User: The target is a DUF1828 domain-containing protein from Companilactobacillus mishanensis, and the binder is a nanobody.

Target sequence: MDEPEYLVFPFEIKDFGKIKMRLIRNKGMVTLSDEGKVQMYVKNNDISQSVISHFLEKYKVKQHGKELFVIVPENELKMAKDRLLQAILGILVN

Starting nanobody: QVQLVETGGGLVQPGGSLRLSCTASGFTVGDYWMTWYRQAPGKQRELVAVIDDDEGRTNYTDSVRGRFTISRDNTKNMVYLQMNSLKPEDTAVYYCNVLTSWSWGQGTQVTVSS

Folding the sequences together gives this model.
Amino acid sequence: MDEPEYLVFPFEIKDFGKIKMRLIRNKGMVTLSDEGKVQMYVKNNDISQSVISHFLEKYKVKQHGKELFVIVPENELKMAKDRLLQAILGILVN
Amino acid sequence: QVQLVETGGGLVQPGGSLRLSCTASGFTVGDYWMTWYRQAPGKQRELVAVIDDDEGRTNYTDSVRGRFTISRDNTKNMVYLQMNSLKPEDTAVYYCNVLTSWSWGQGTQVTVSS
């Protein structure tokens, strides 16, 4: 069983911790996912879903259930990391 | 081609000030959260400051908070780091980048010594 691959951003966010993004590679495509941690924080802190929708649309981030993610070809991974991280920071840093 | 060119470093006494500049090309600075990193001899590169892409929200590592100010000028595609009350511990090569570090410039050396 392969170990999960994570990208970790070093800033600590109060009551959230460090931002981790799981990286999954499949047939030349890469998925970056927050594993639903942002929506758990949003629910616990009564953050409006309209705030979330704003940043998801701004940074072209998808949502399935509580999971926020991007799926891109591997050669686009560099910029996709910034897109997801920027969306997450936009939601978390009020 | 993404390029980041850092300037403005130098030798300064403790308590002094320096202003670092970062000229970006190959992308628009205003579309991204921008950062300053530094690397002291024998240490890992560490994130120092971040500025968001439109509202100018900033954050800093604790060791520089209140002394350093990140800013940017989107019309010139530039990012700045104003460093005040410099300490020997701030001695490092300073680099600008996006949050997840696409490409590294040569950096600019800051040396704080009496």

Where is the site?

Expert: It is mostly helical, taking in target Lys58, Tyr59 and a stretch from Lys78 to Val93, with Phe9 on a strand and Pro10 and Phe11 in a loop. All structures and outcomes here come from comparing computed models, not from measurement. Numbering is sequential along each chain, with no antibody scheme.

User: In the first trial, what happens to affinity when p.Asp53Pro + p.Ser101Phe is introduced into the binder?

Expert: The starting design has no reliable placement, so the contacts of Asp53 in CDR2 and Ser101 in CDR3 are unknown. Predicted affinity falls. The variant cannot be placed either, leaving the loss unexplained.

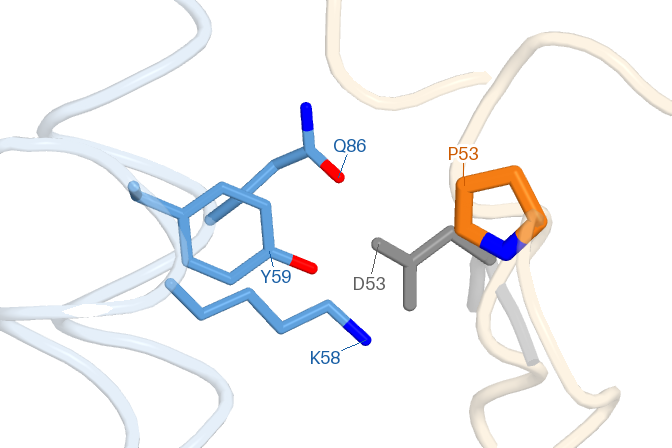
Binder p.Asp53Pro with target Lys58, Tyr59 and Gln86, showing the old side chain in gray, the new in orange and target residues in blue. These views use one predicted model apiece and draw its polar contacts as dashes; the description keeps to bonds found in a majority of the models.

User: Is p.Thr100Gln a gain or a loss for binding?

Expert: Binder Thr100, in CDR3, has no assignable partner. Seemingly a loss, as modelled. Placement is still too uncertain to suggest why, and the starting design stays.

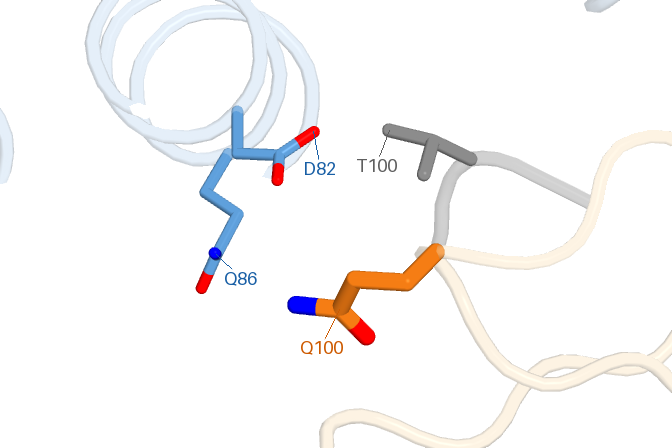
Binder p.Thr100Gln with target Asp82 and Gln86, the old binder overlaid on the new pose.

User: Does p.Asn59Leu undermine the best design so far?

Expert: The contacts of binder Asn59, in CDR2, are likewise unknown. No, it improves predicted binding and is carried forward. Leu59 only grazes target Ile13, which hardly explains the gain.

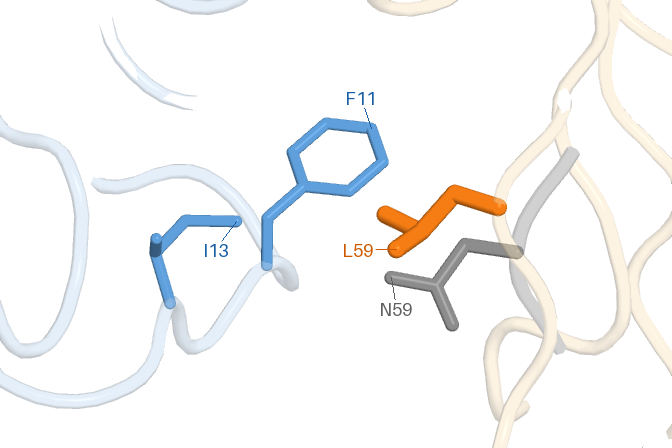
Binder p.Asn59Leu with target Phe11 and Ile13.

User: Is the effect of p.Leu99Asp positive, negative or null?

Expert: Binder Leu99, in CDR3, nestles against target Phe11, Leu85, Gln86 and Leu89. The predicted effect is strongly negative. The binder loses its defined position, probably because burying a carboxylate in this largely hydrophobic patch is costly.

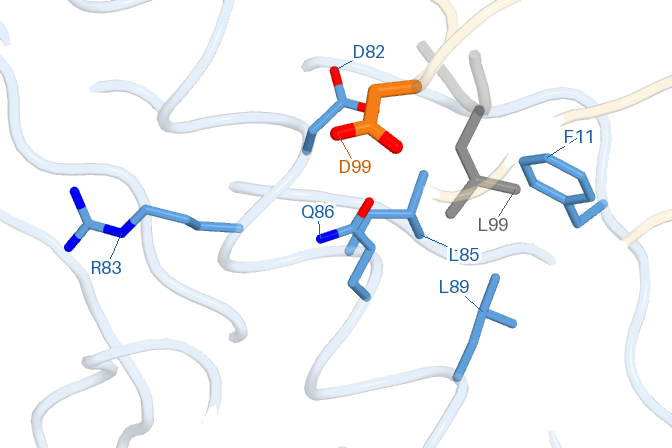
Binder p.Leu99Asp overlaid on the earlier pose, with target Phe11, Leu85, Gln86 and Leu89.

User: What's the verdict on p.Ser101Gly?

Expert: Binder Ser101 has no consistent target partner. Favorable: predicted binding improves, and the mutation is kept. Gly101 has no partner either, though its backbone freedom may help CDR3 settle.

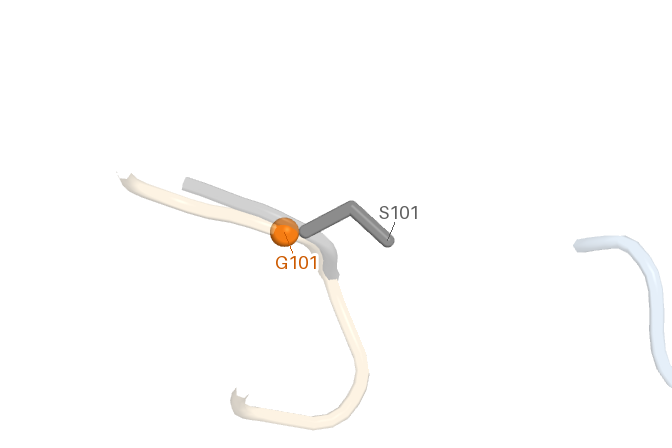
Binder p.Ser101Gly, with no target residue near enough to draw.

User: Should I prioritize p.Asp54Ser + p.Leu99Ile + p.Trp102Tyr?

Expert: Binder Asp54, in CDR2, forms a salt bridge with target Lys58. Binder Leu99 meets target Leu85, Gln86 and Leu89, and its backbone hydrogen-bonds to target Asp82. CDR3's Trp102 lies against target Lys78, Met79 and Asp82, hydrogen-bonding to the last. No, deprioritize it; predicted binding falls sharply. No dependable pose remains. Even conservative swaps may spoil a close fit, but no mutation is isolated here.

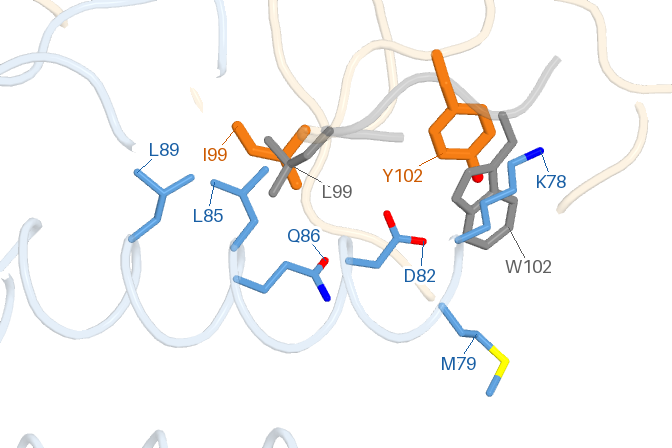
Binder p.Leu99Ile + p.Trp102Tyr with target Lys78, Met79, Asp82 and Leu85.

User: What happens to affinity with p.Leu99Pro + p.Thr100Gln + p.Trp102Gln?

Expert: These binder positions all hydrogen-bond to target Asp82, and Thr100 also rests against target Phe9 and Lys81. Computed affinity falls steeply, and placement becomes uncertain. Proline lacks a backbone NH, one possible way of disrupting this network.

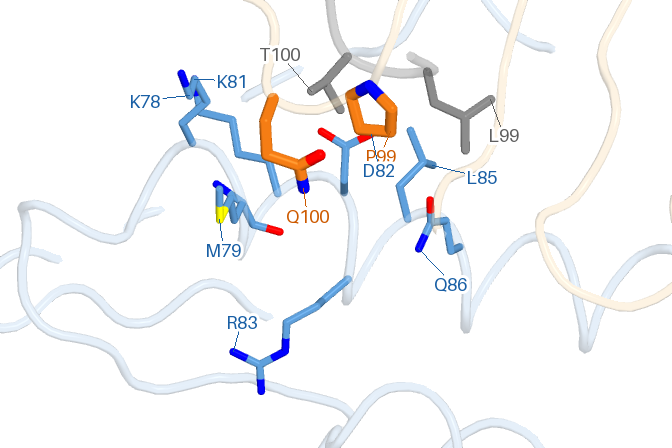
Binder p.Leu99Pro + p.Thr100Gln overlaid on the earlier pose, with target Lys81, Asp82 and Leu85.

User: Is p.Arg57His + p.Val98Tyr + p.Trp102Lys a gain or a loss, in your view?

Expert: Binder Arg57, in CDR2, hydrogen-bonds to the backbone of target Gly90, while CDR3's Val98 and Trp102 press against target Asp82. Seemingly a large loss in predicted binding. The binder finds no clear seat, perhaps through crowding at its position 98 or loss of the indole ring.

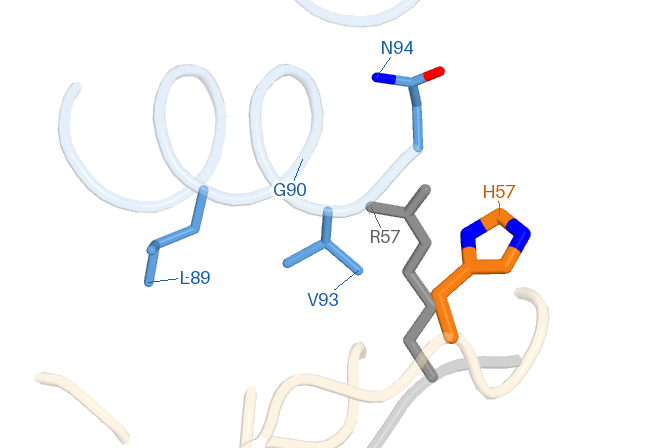
Binder p.Arg57His with target Leu89, Gly90, Val93 and Asn94.

User: Does p.Val50Ile + p.Asp54Ser + p.Arg57Trp undermine the best design so far?

Expert: In CDR2, Val50 just brushes target Phe11, Asp54 pairs with target Lys58, and Arg57 bonds to target Gly90. No, it builds on it in the prediction, and all three are kept. Binder Ile50 now sits against target Phe11, Trp57 against target Val93, and CDR1's Tyr32 against target Asp82, while Ser54 has no stable partner. Better hydrophobic coverage plausibly outweighs the lost polar bonds, though the credit cannot be divided.

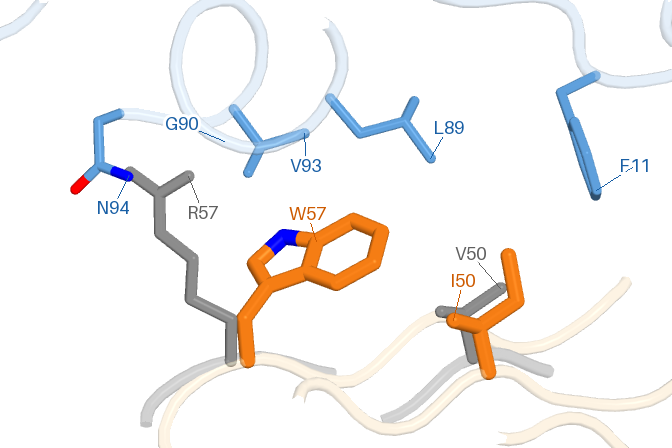
Binder p.Val50Ile + p.Arg57Trp with target Phe11, Gly90 and Val93.

User: Is the effect of p.Asp53Trp positive, negative or null?

Expert: Binder Asp53 makes a salt bridge with target Lys58 and a hydrogen bond with target Tyr59. Strongly negative, as computed. The pose becomes unreliable, likely because a bulky neutral ring cannot replace the carboxylate's interactions.

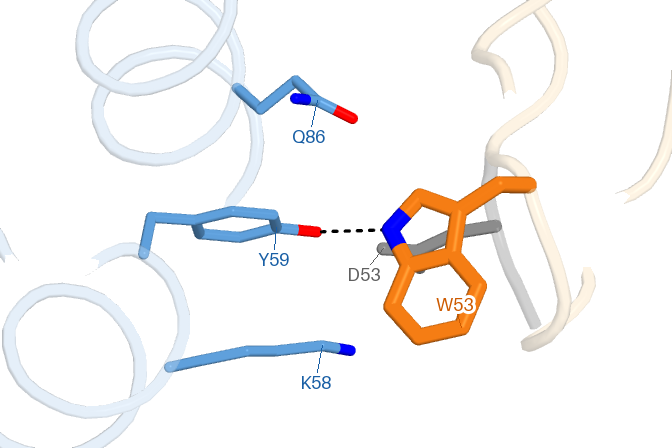
Binder p.Asp53Trp with target Lys58, Tyr59 and Gln86.

User: What's the verdict on p.Ile50Met?

Expert: Binder Ile50 leans on target Phe11. Unfavorable, with much weaker predicted binding. Met50 only skims target Leu89, and binder Leu99 also loses target Phe11. Branched isoleucine seems to fill this space better than flexible methionine.

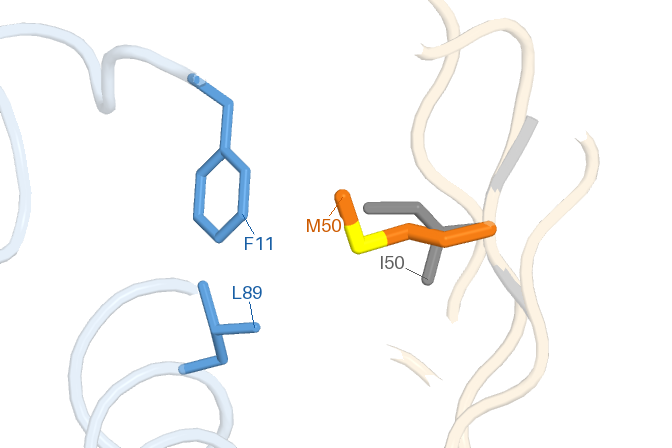
Binder p.Ile50Met with target Phe11 and Leu89.

User: Should I prioritize p.Tyr32Thr + p.Trp57Phe?

Expert: Binder Tyr32 touches target Asp82, and binder Trp57 covers target Val93. No; expected binding drops greatly. Thr32 gains a hydrogen bond to target Gln86, and Phe57 still meets target Val93. The smaller side chains may bury less surface, but either could be responsible.

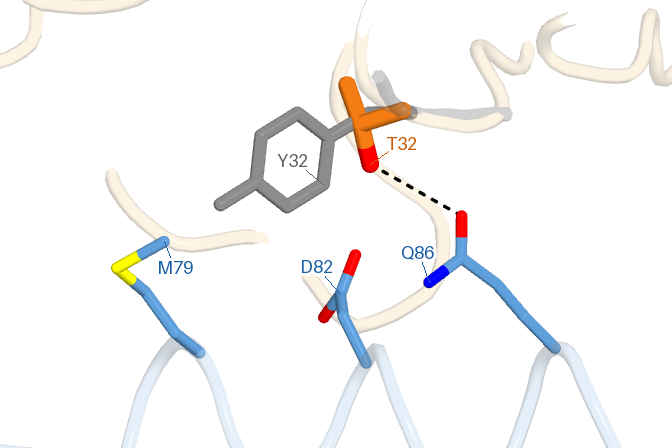
Binder p.Tyr32Thr with target Met79, Asp82 and Gln86.

User: What happens to affinity with p.Asp31Ser + p.Leu99Met + p.Trp102Arg?

Expert: CDR1's Asp31 grazes target Gln86, binder Leu99 contacts target Phe11, Asp82, Leu85 and Leu89, and binder Trp102 hydrogen-bonds to the target's Asp82 and Lys78 backbone. Predicted affinity falls sharply. The binder has no settled position, possibly because flexible chains replace closely fitting ones in CDR3.

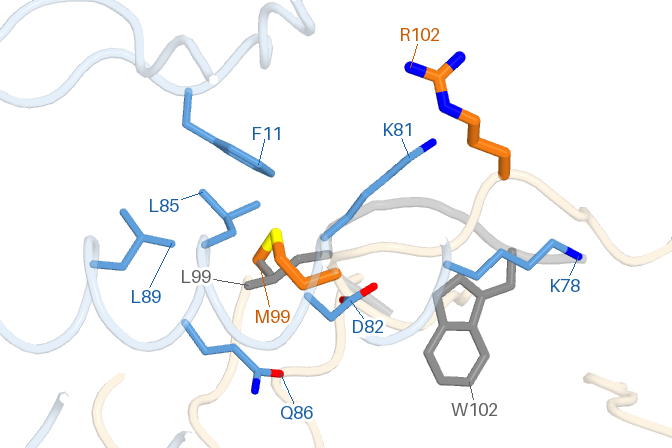
Binder p.Leu99Met + p.Trp102Arg overlaid on the earlier pose, with target Phe11, Lys78, Asp82 and Leu85.

User: Would you call p.Trp57Leu + p.Leu99His + p.Trp102Glu a gain or a loss?

Expert: These binder residues cover, respectively, target Val93, the patch around target Leu85, and target Lys78, Met79 and Asp82. Seemingly a heavy loss, as modelled. No trustworthy arrangement emerges, perhaps because so much nonpolar surface goes at once.

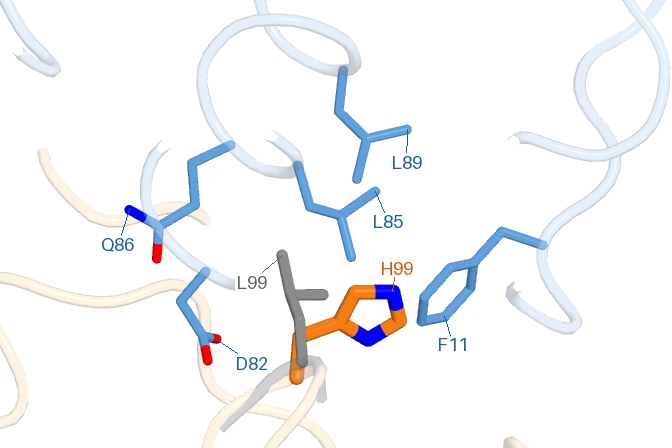
Binder p.Leu99His overlaid on the earlier pose, with target Phe11, Leu85 and Leu89.

User: Does p.Ile50Val + p.Trp102Asp undermine the best design so far?

Expert: Binder Ile50 meets target Phe11, and binder Trp102 spans target Lys78, Met79 and Asp82. Yes, it severely undermines predicted binding, and the pose is lost. Earlier designs dock with Val50, so suspicion falls on replacing the indole with an acid beside target Asp82, though this trial does not isolate that.

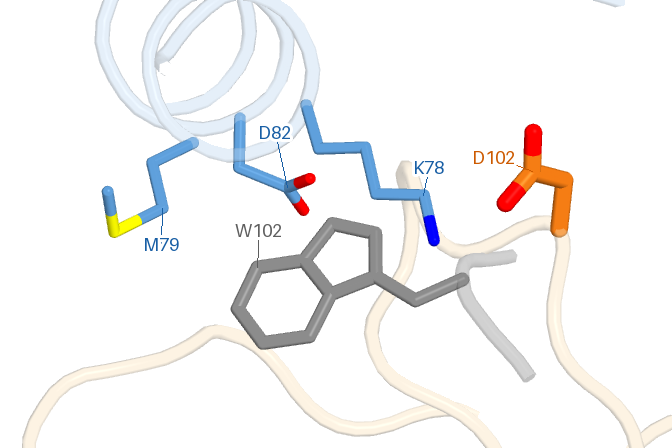
Binder p.Trp102Asp overlaid on the earlier pose, with target Lys78, Met79 and Asp82.

User: Is the effect of p.Gly56Asn + p.Leu59Phe positive, negative or null?

Expert: Neither CDR2 residue holds a lasting target contact at this point. The predicted effect is positive, and both are carried forward. Neither new residue engages the target consistently, and binder Leu99 loses target Phe11, so the contacts do not explain the gain.

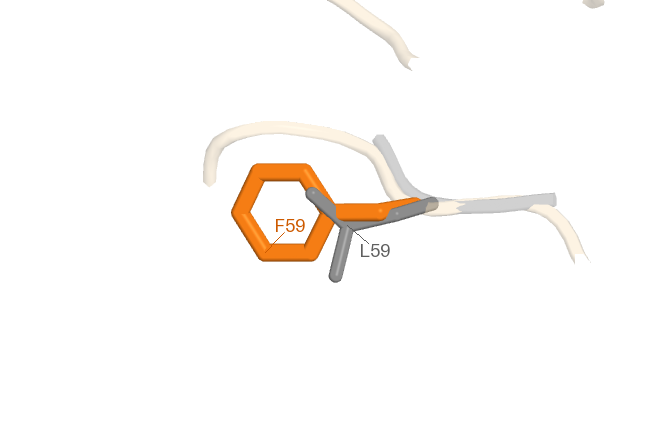
Binder p.Leu59Phe, with no target residue near enough to draw.

User: What's the verdict on p.Leu99His + p.Thr100Asn?

Expert: Binder Leu99 lies against target Leu85 and Leu89, binder Thr100 against target Phe9, Lys81 and Asp82, and both hydrogen-bond to that aspartate. Unfavorable, with far weaker predicted binding. Placement turns uncertain, suggesting that more polar side chains of different shape fit poorly here.

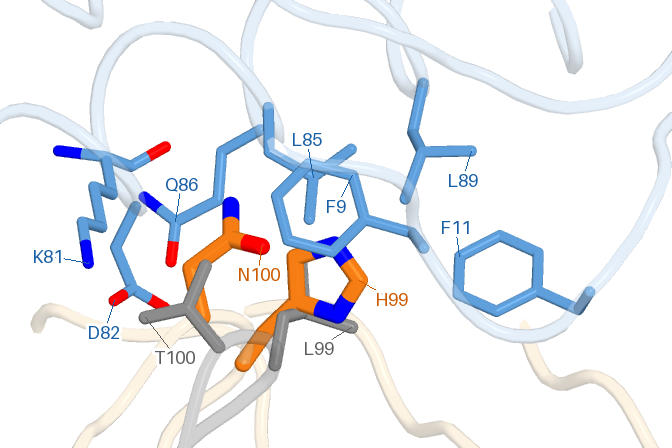
Binder p.Leu99His + p.Thr100Asn overlaid on the earlier pose, with target Phe9, Asp82, Leu85 and Leu89.

User: Should I prioritize p.Trp33Phe + p.Asp53Gln + p.Leu99Tyr?

Expert: CDR1's Trp33 covers target Gln86, Leu89 and Gly90, hydrogen-bonding to target Tyr59 and, through its backbone, to target Gln86. Binder Asp53 engages target Lys58 and Tyr59, and binder Leu99 the target leucines. No, deprioritize it; predicted binding falls steeply. No convincing pose survives. The missing indole NH, the lost charge and the added bulk could each contribute.

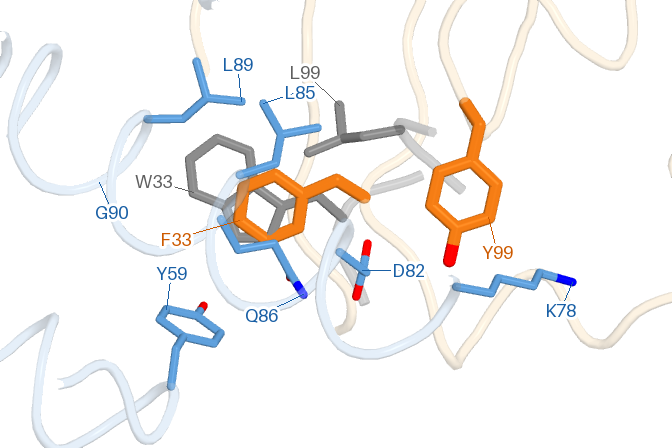
Binder p.Trp33Phe + p.Leu99Tyr with target Tyr59, Leu85, Gln86 and Leu89.

User: Which design is best overall?

Expert: The one carrying p.Val50Ile + p.Asp54Ser + p.Gly56Asn + p.Arg57Trp + p.Asn59Phe + p.Ser101Gly. It is predicted to bind far better than the start, with a confidently modelled interface.

Its sequence: QVQLVETGGGLVQPGGSLRLSCTASGFTVGDYWMTWYRQAPGKQRELVAIIDDSENWTFYTDSVRGRFTISRDNTKNMVYLQMNSLKPEDTAVYYCNVLTGWSWGQGTQVTVSS

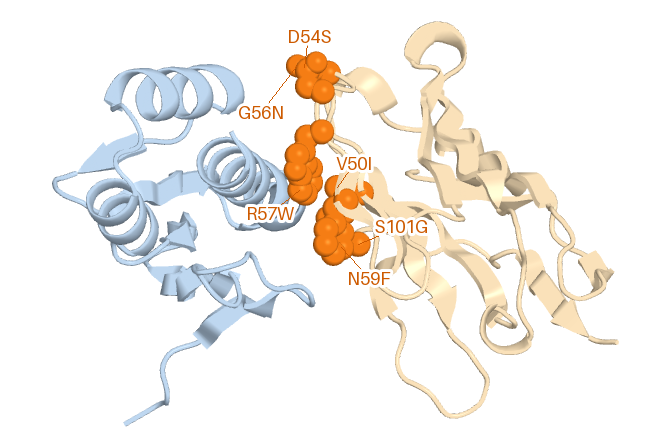
The final complex, with the target pale blue, the binder pale orange and side chains that differ from the start as orange spheres.

User: What does this target want from a binder?

Expert: The predictions favor surrounding target Asp82 with hydrogen bonds from binder Thr100, Trp102 and the Leu99 backbone, flanked by binder Tyr32 and Val98. They also favor well-fitted hydrophobic side chains: leucine at binder 99 for target Leu85 and Leu89, isoleucine at binder 50 joining framework Leu47 on target Phe11, and tryptophans at binder 33 and 57 along the helix from target Gln86 to Val93. An aspartate at binder 53 suits target Lys58 and Tyr59, with binder Ser54 also hydrogen-bonding to that lysine in the final model. Binder Gly101, and Asn56 with Phe59, are favored without steady contacts.

The predictions argue against an acid at binder 99, a bulky neutral ring at 53 and methionine at 50. Every variant replacing binder Leu99 or Trp102 fares far worse, although the evidence for Trp102, as for Tyr32, Trp33, Trp57 and Val98, comes only from combined mutations.